# Designing a minibinder against a DUF4125 domain-containing protein

The target is a DUF4125 domain-containing protein from Eubacteriales.

Target sequence: MNLEDATKEELIWWIKEHAVELKYELKHFESDIMFRRYRQFNDKAHIAGERYSKALAEYSALLSPYMGLPISSIPRDVCKKGANLEQIMLQASKEQRRYWKAADKCLRKYDQM

Starting binder sequence: SPMTPKQKKIVKKLWAKIEKAQKKYNRAAAAIDAGSDTEPLIALQEAIDVANEAYDEIIRVLTQ

The predicted pose of the binder on its target:
């Protein structure tokens, strides 16, 4: 807009058109960020799920030689490794649930936009 | 209907404020497109608010 040549009416018209455009643009940016946050949290939940699955596989492999045997037959070293893997699975599960909740919040906000 | 010299002077000052806000808007928008999140969205909102306040003042000056 060239202010030296603009009439009052031309400038008022231009401002009104441009102000509507800015509000529309802001809503689009807000929506895009909300969906991006949803994807990021969902990806983090999947990564935590992969960590859980890996720990479960290692846990199963660690204890398989002792299936059907008394607990007392399990070496202390194996019990310690098993307890560590159980803790990893617990923390991965908690983390995955936390990220799923965060992703769900973002998706609900996005749907309301 | 042309602006009076007094109106034009006031409008030019407000327009300079809008142009500064537009530059901040463009930087924030570029940061969002590059993958940044909360900080540039706040800056974007602030730039829009500054620009809209100046626009409203221009309309007020021109319709008095």
């Amino acid at each position: 807009m060239n202010l030296e040549d603009a009439t009052k009416e031309e400038l008022i018209w231009w401002i009104k058109e441009h102000a509507v455009e800015l509000k529309y643009e802001l809503k689009h940016f807000e929506s895009d960020i909300m969906f991006r946050r949803y994807r990021q949290f969902n990806d983090k939940a999947h990564i935590a799920g992969e960590r859980y699955s890996k720990a479960l596989a290692e846990y199963s492999a660690l204890l398989s030689p002792y299936m059907g045997l008394p607990i007392s037959s399990i070496p202390r070293d194996v019990c310690k490794k098993g307890a560590n893997l159980e803790q990893i699975m617990l923390q991965a599960s908690k983390e995955q649930r936390r990220y799923w909740k965060a992703a769900d919040k973002c998706l609900r906000k996005y749907d309301q936009m | 209907s042309p602006m009076t010299p007094k109106q034009k002077k006031i409008v030019k000052k407000l327009w300079a404020k809008i142009e500064k806000a537009q530059k901040k808007y463009n930087r924030a928008a570029a940061a969002i497109d590059a993958g940044s999140d909360t900080e540039p969205l706040i800056a974007l909102q602030e730039a829009i608010d500054v620009a809209n306040e100046a626009y409203d003042e221009i309309i007020r000056v021109l319709t008095q």

All structures and changes in binding described here come from computation, not measurement.

## Candidate 1: L62F

Binder L62, near the end of helix 2, rests against the target's K8, L11 and I12. Replacing it with phenylalanine gives a poorer predicted binder, with no reliable placement on the target. Both side chains are hydrophobic, so the trouble may be the ring's size and rigidity.

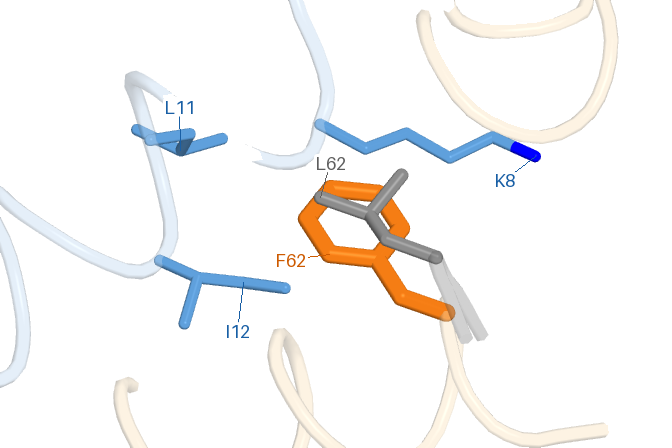
L62F, with the old side chain in gray, the new one in orange and target residues K8, L11 and I12 in blue. Each close-up shows one of several predicted models, with close polar atoms joined by dashes; some don't hold up in repeat predictions, and the text doesn't count them.

## Candidate 2: Y25I/L62K

In helix 1, binder Y25 touches target L22 and hydrogen-bonds to target E25. It becomes isoleucine, while L62, beside target K8, L11 and I12, becomes lysine. This is a far poorer predicted binder, and its pose is uncertain. Lysine brings positive charge to a greasy patch beside another lysine, and isoleucine lacks tyrosine's ring and hydroxyl. Either could be responsible.

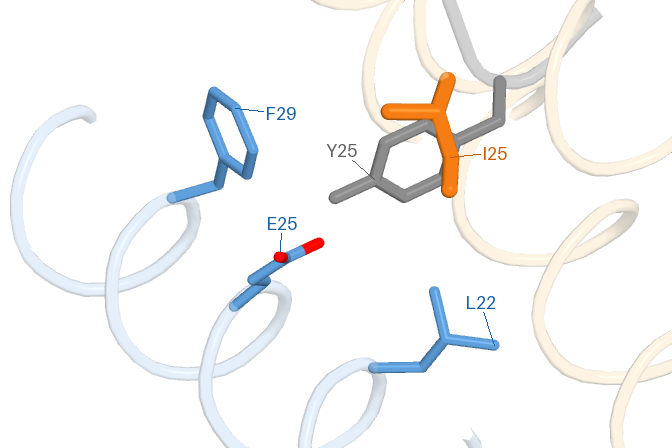
Y25I laid onto the earlier design's pose, with target L22, E25 and F29.

## Candidate 3: K6E/K12A

Two lysines in binder helix 1 change: K6, which has no lasting contact with the target, and K12, which forms a salt bridge with target E4. Predicted binding is about the same, so neither replacement is kept. Neither new residue holds on to the target. The lost bridge may be worth little, as is common when water competes for the charges.

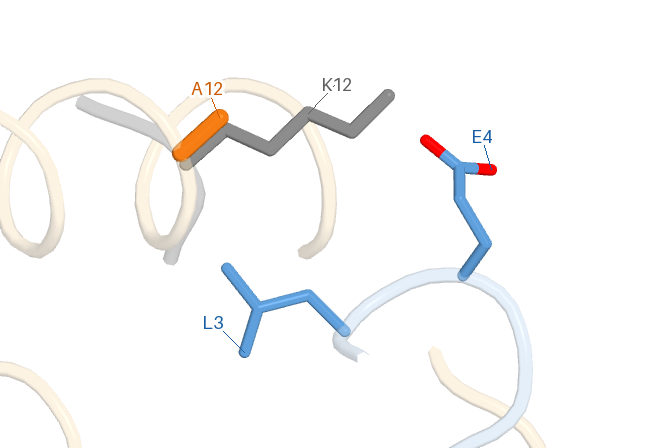
K12A beside target L3 and E4.

## Candidate 4: K8I/T38E

Binder K8 also pairs with target E4, while T38, early in helix 2, only grazes target R37. With isoleucine and glutamate in their places, the candidate is a comparable predicted binder and is set aside. I8 loses the bridge, E38 forms one with target R37, and binder I59 picks up target I12. These changes may cancel, or each may matter little.

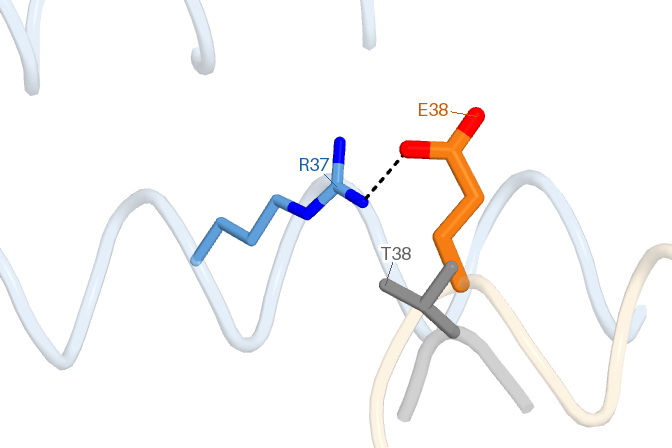
T38E with target R37.

## Candidate 5: S36G

Glycine replaces S36, which sits in the loop between the binder's helices and hydrogen-bonds through its backbone to target R36. The result is a poorer predicted binder without a dependable pose. Glycine can make the same backbone bond, so that contact does not explain the drop.

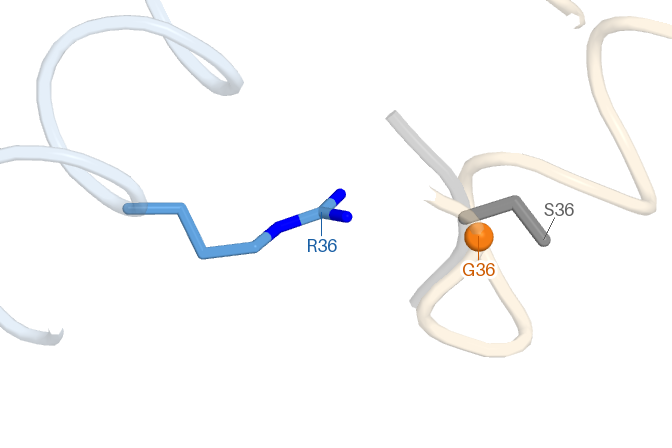
S36G laid onto the earlier design's pose, near target R36.

## Candidate 6: S1G

The binder's first residue hydrogen-bonds to target K8 and E9 through its backbone, and to E9 through its hydroxyl too. Glycine here makes neither a better nor a poorer predicted binder, and serine stays. Both backbone bonds survive, suggesting that the hydroxyl adds little.

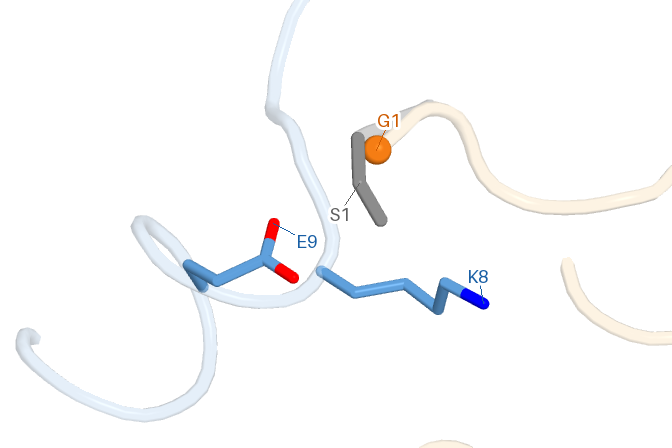
S1G beside target K8 and E9.

## Candidate 7: I32R/D37N

Binder I32, late in helix 1, lies against target F29 and I33 and makes a backbone hydrogen bond to target R36. Binder D37 forms a salt bridge with target R37. Changing them to arginine and asparagine leaves predicted binding roughly level, and the pair is not kept.

Neither new residue keeps a steady contact, and the binder shifts. Its K8, Y25 and A29 lose their links to target E4, E25 and F29, respectively. Meanwhile its M3 reaches target K8 and its W15 reaches target L26 and F29, which may compensate.

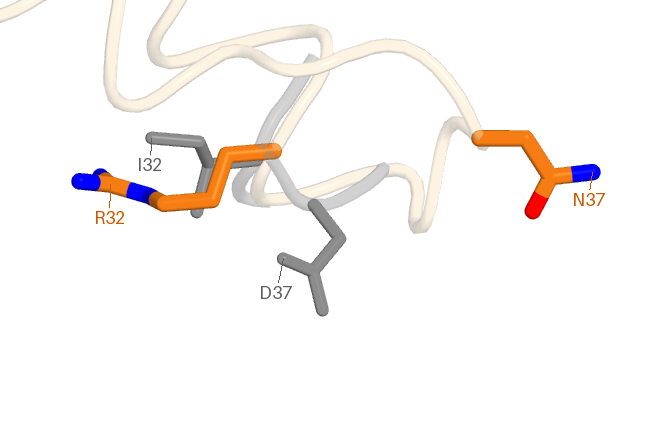
I32R/D37N, with the old binder laid onto the new pose.

## Candidate 8: L44F

Phenylalanine takes the place of binder L44, a helix 2 residue that leans on target F29. It makes a poorer predicted binder, whose position on the target is unresolved. Aromatic rings can pack well together, but this space probably suits the smaller, more flexible leucine.

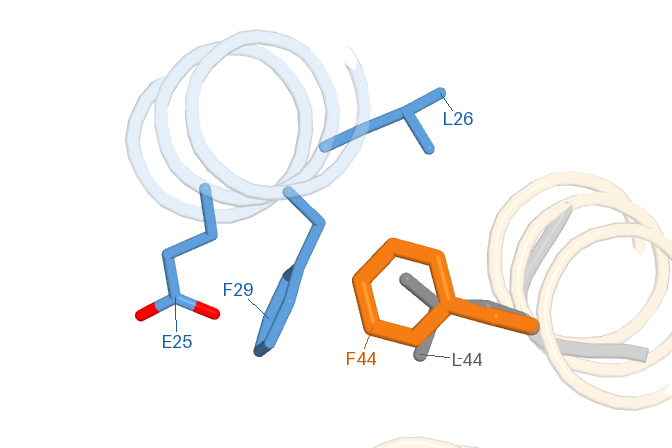
L44F laid onto the earlier design's pose, with target E25, L26 and F29.

## Candidate 9: Y55T

Binder Y55, in helix 2, spreads across target W14, I15 and H18. With threonine there, the design is a much poorer predicted binder and has no convincing pose. A short, branched side chain likely cannot cover the same surface, and threonine is also less at home in a helix.

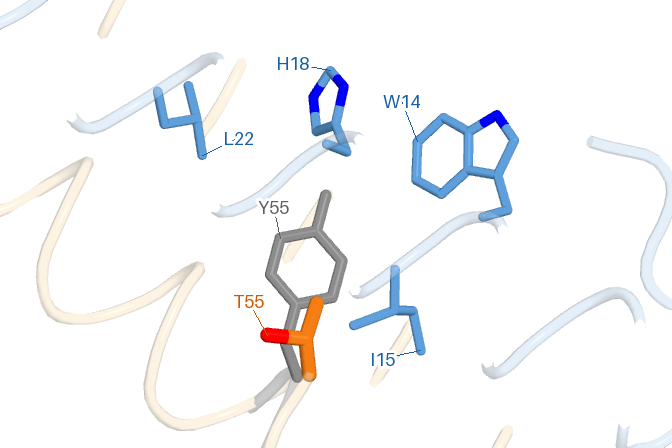
Y55T laid onto the earlier design's pose, with target W14, I15, H18 and L22.

## Candidate 10: I48A

Midway along helix 2, binder I48 touches target L26. Trimming it to alanine produces a better predicted binder, which takes over from the start as the best design so far.

A48 sits against target L22, binder L44 now reaches target L26, and binder W15 gains target I15. The isoleucine may have been propping the surfaces apart, whereas alanine lets them settle together and favors a helix as well.

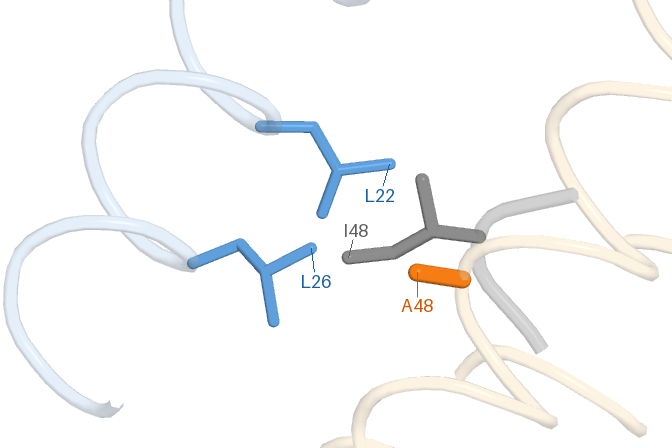
I48A with target L22 and L26.

## Candidate 11: Y25H

With I48A carried forward, histidine replaces binder Y25, which contacts target L22 and hydrogen-bonds to target E25. The candidate is a far poorer predicted binder and cannot be placed reliably. Histidine is aromatic, but it may be too small and polar to cover the target's leucine.

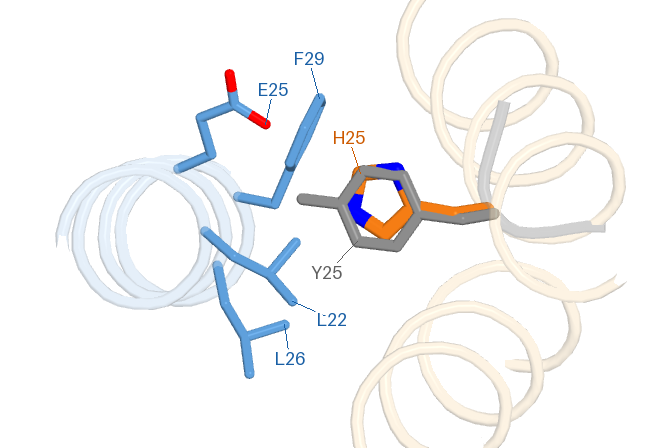
Y25H laid onto the earlier design's pose, with target L22, E25, L26 and F29.

## Candidate 12: L44E

Binder L44, now nestled against target L26 and F29, becomes glutamate. A much poorer predicted binder results, with no clear pose. The likely cost is stripping water from a charged group between hydrophobic residues that offer it no partner.

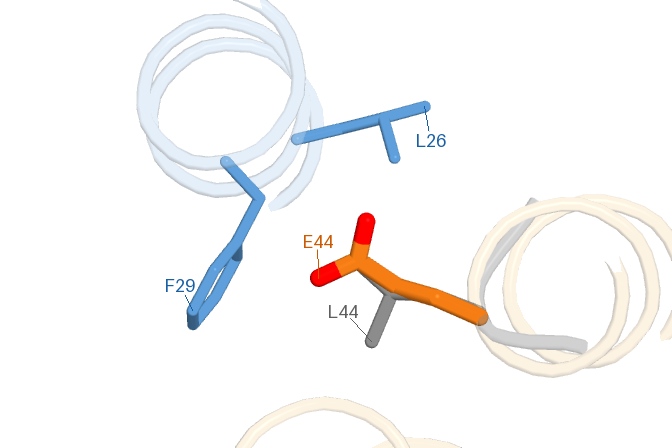
L44E laid onto the earlier design's pose, with target L26 and F29.

## Candidate 13: Y25E

Glutamate goes in for binder Y25, next to target L22 and E25. This is a far poorer predicted binder than the best design so far, and its placement is uncertain. Repulsion from target E25 may contribute, but isoleucine and histidine also appear in much poorer candidates, which points to the loss of tyrosine's large ring as the shared problem.

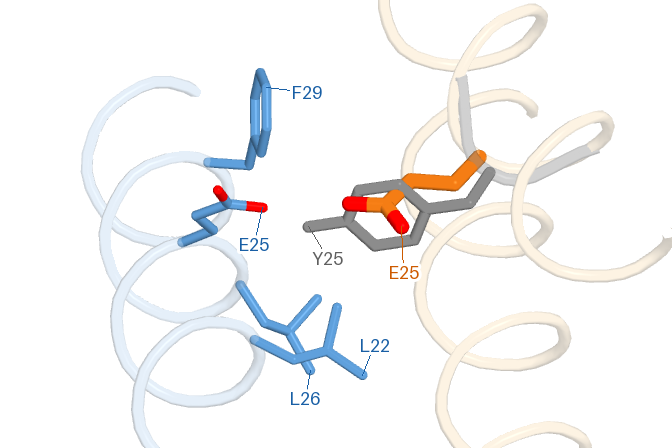
Y25E laid onto the earlier design's pose, with target L22, E25, L26 and F29.

## Candidate 14: T38D/Y55F

Binder T38, which now hydrogen-bonds to target R37, becomes aspartate. Binder Y55, against target W14, I15 and H18, loses its hydroxyl to become phenylalanine. Together they make a much poorer predicted binder with no trustworthy pose. The contacts do not explain so large a drop, since the ring remains and aspartate could pair with arginine. Neither replacement can be singled out.

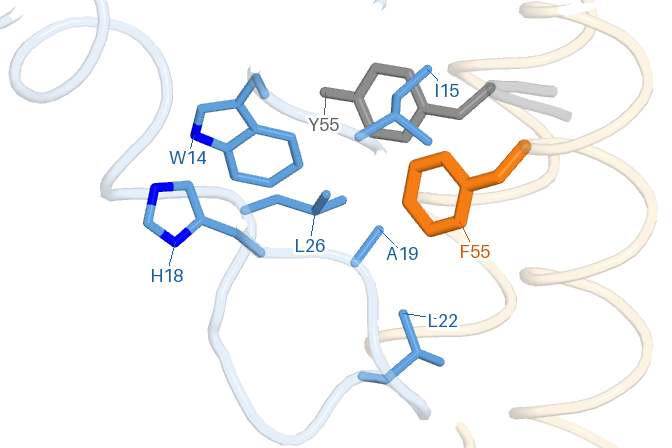
Y55F among target W14, I15, H18, A19, L22 and L26.

## Candidate 15: A51I

Binder A51, in helix 2, makes no consistent contact with the target. Isoleucine here gives a better predicted binder, and A51I joins I48A in the best design so far.

I51 reaches target L22, and binder Y55 adds target A19. The larger hydrophobic side chain probably fills a gap. Positions 48 and 51 are about one helical turn apart yet favor opposite swaps, a reminder that the space available is very local.

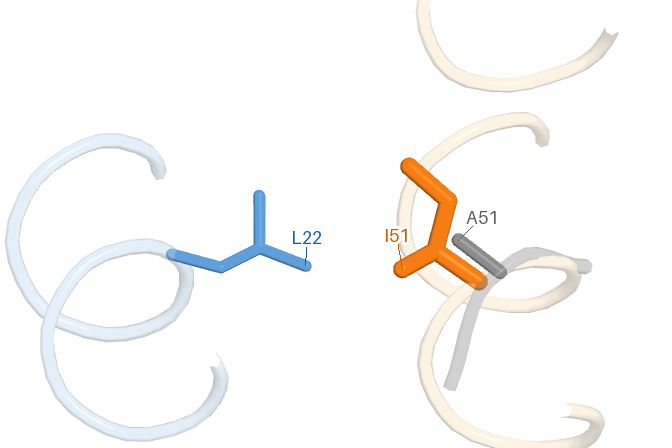
A51I beside target L22.

## Candidate 16: S1E/A48D

Acidic residues replace binder S1, which hydrogen-bonds to target K8 and E9, and A48, which touches target L22. The design becomes a far poorer predicted binder and lacks a settled pose. Burying aspartate against leucine is a plausible cause, though glutamate near target E9 could also hurt.

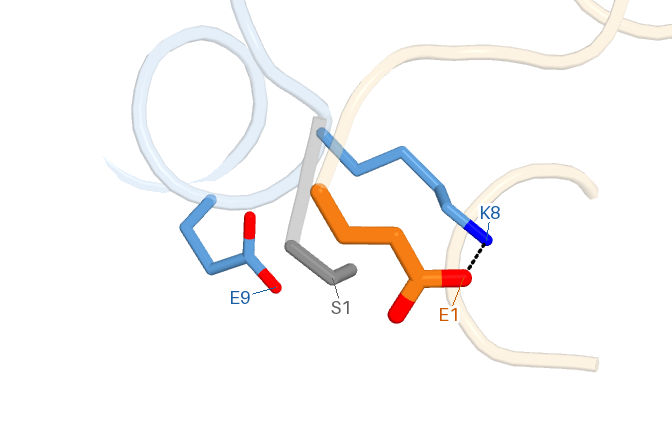
S1E with target K8 and E9.

## Candidate 17: K8Q/S36G

Glutamine replaces binder K8, which holds target E4 by a salt bridge and a hydrogen bond to E4's backbone. Glycine replaces binder S36, whose backbone bonds to target R36. The pair yields a better predicted binder, and both replacements enter the best design so far.

Q8 only brushes target L3 and E4, and G36 keeps the backbone bond, so the contacts leave the gain unexplained. S36G alone was unfavorable in the starting design. Its effect may depend on the surrounding sequence, or K8Q may outweigh it.

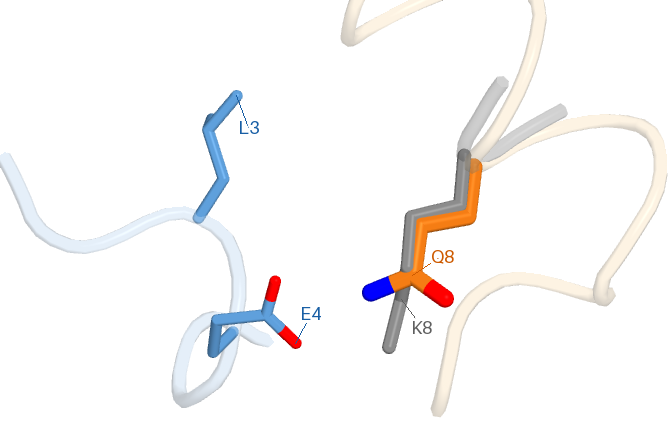
K8Q beside target L3 and E4.

## Candidate 18: Q7E/T38D

Binder Q7, in helix 1, skims target K8, and T38 hydrogen-bonds to target R37. Making both acidic gives a poorer predicted binder. That happens even though E7 forms a salt bridge with target K8 and D38 forms one with target R37. The bridges may not repay the cost of drawing charges out of water. T38D has now appeared in two poorer candidates, though never alone.

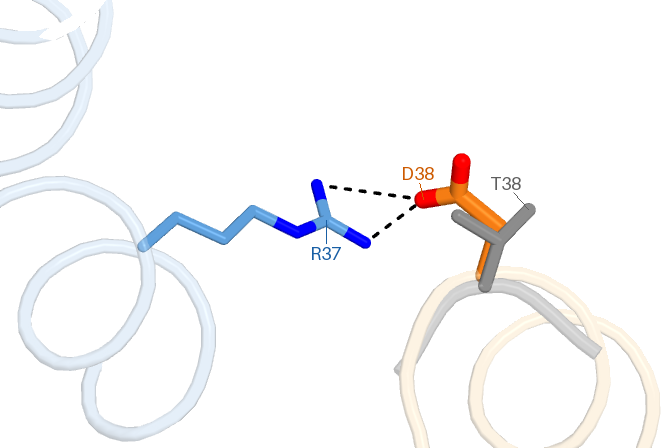
T38D with target R37.

## Candidate 19: S1R

Arginine replaces binder S1, the hydrogen-bonding partner of target K8 and E9. Predicted binding is essentially unchanged, so serine remains. R1 keeps the backbone bonds but loses the side-chain bond to target E9, while binder Q7 gains a hydrogen bond to target K8. As with glycine, the backbone seems to do the work here.

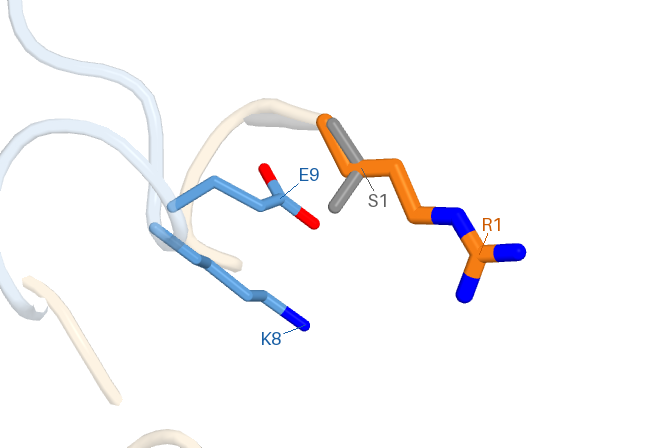
S1R beside target K8 and E9.

## The final design

The best design overall is candidate 17, which carries K8Q/S36G/I48A/A51I. It is a far better predicted binder than the start, and its interface is modelled with confidence.

Final binder sequence: SPMTPKQQKIVKKLWAKIEKAQKKYNRAAAAIDAGGDTEPLIALQEAADVINEAYDEIIRVLTQ

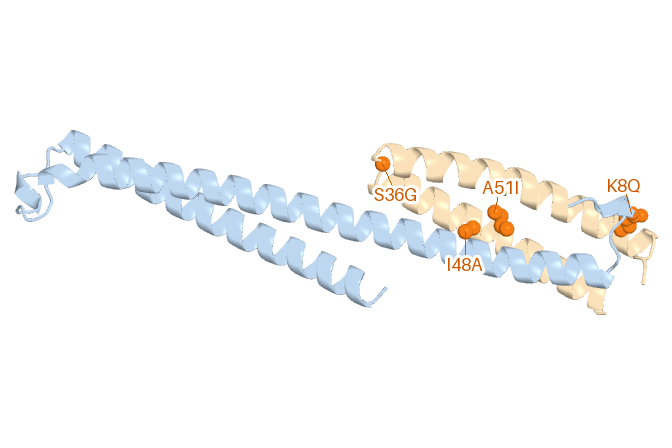
The final complex, with the target in pale blue, the binder in pale orange and the side chains that differ from the start as orange spheres.

## What this target wants from a binder

The predictions favor a closely fitted hydrophobic face along the target's helical surface. On the binder, that means tyrosine at 25 against target L22, tyrosine at 55 across target W14, I15, H18 and A19, leucine at 44 against target L26 and F29, and leucine at 62 against target K8, L11 and I12. Near target L22, they favor a small alanine at 48 and a bulkier isoleucine at 51. Binder W15 also packs broadly, though no candidate tests it.

The polar edges look more forgiving. Binder position 1 accepts serine, glycine or arginine, and either salt bridge to target E4 appears dispensable. Glutamine at 8 and glycine at 36 are supported only as a pair.

The predictions argue against charges on the hydrophobic face, phenylalanine at 44 or 62, and smaller residues in place of either tyrosine. They also give no reason to chase extra salt bridges, since no candidate that gains one is a better predicted binder.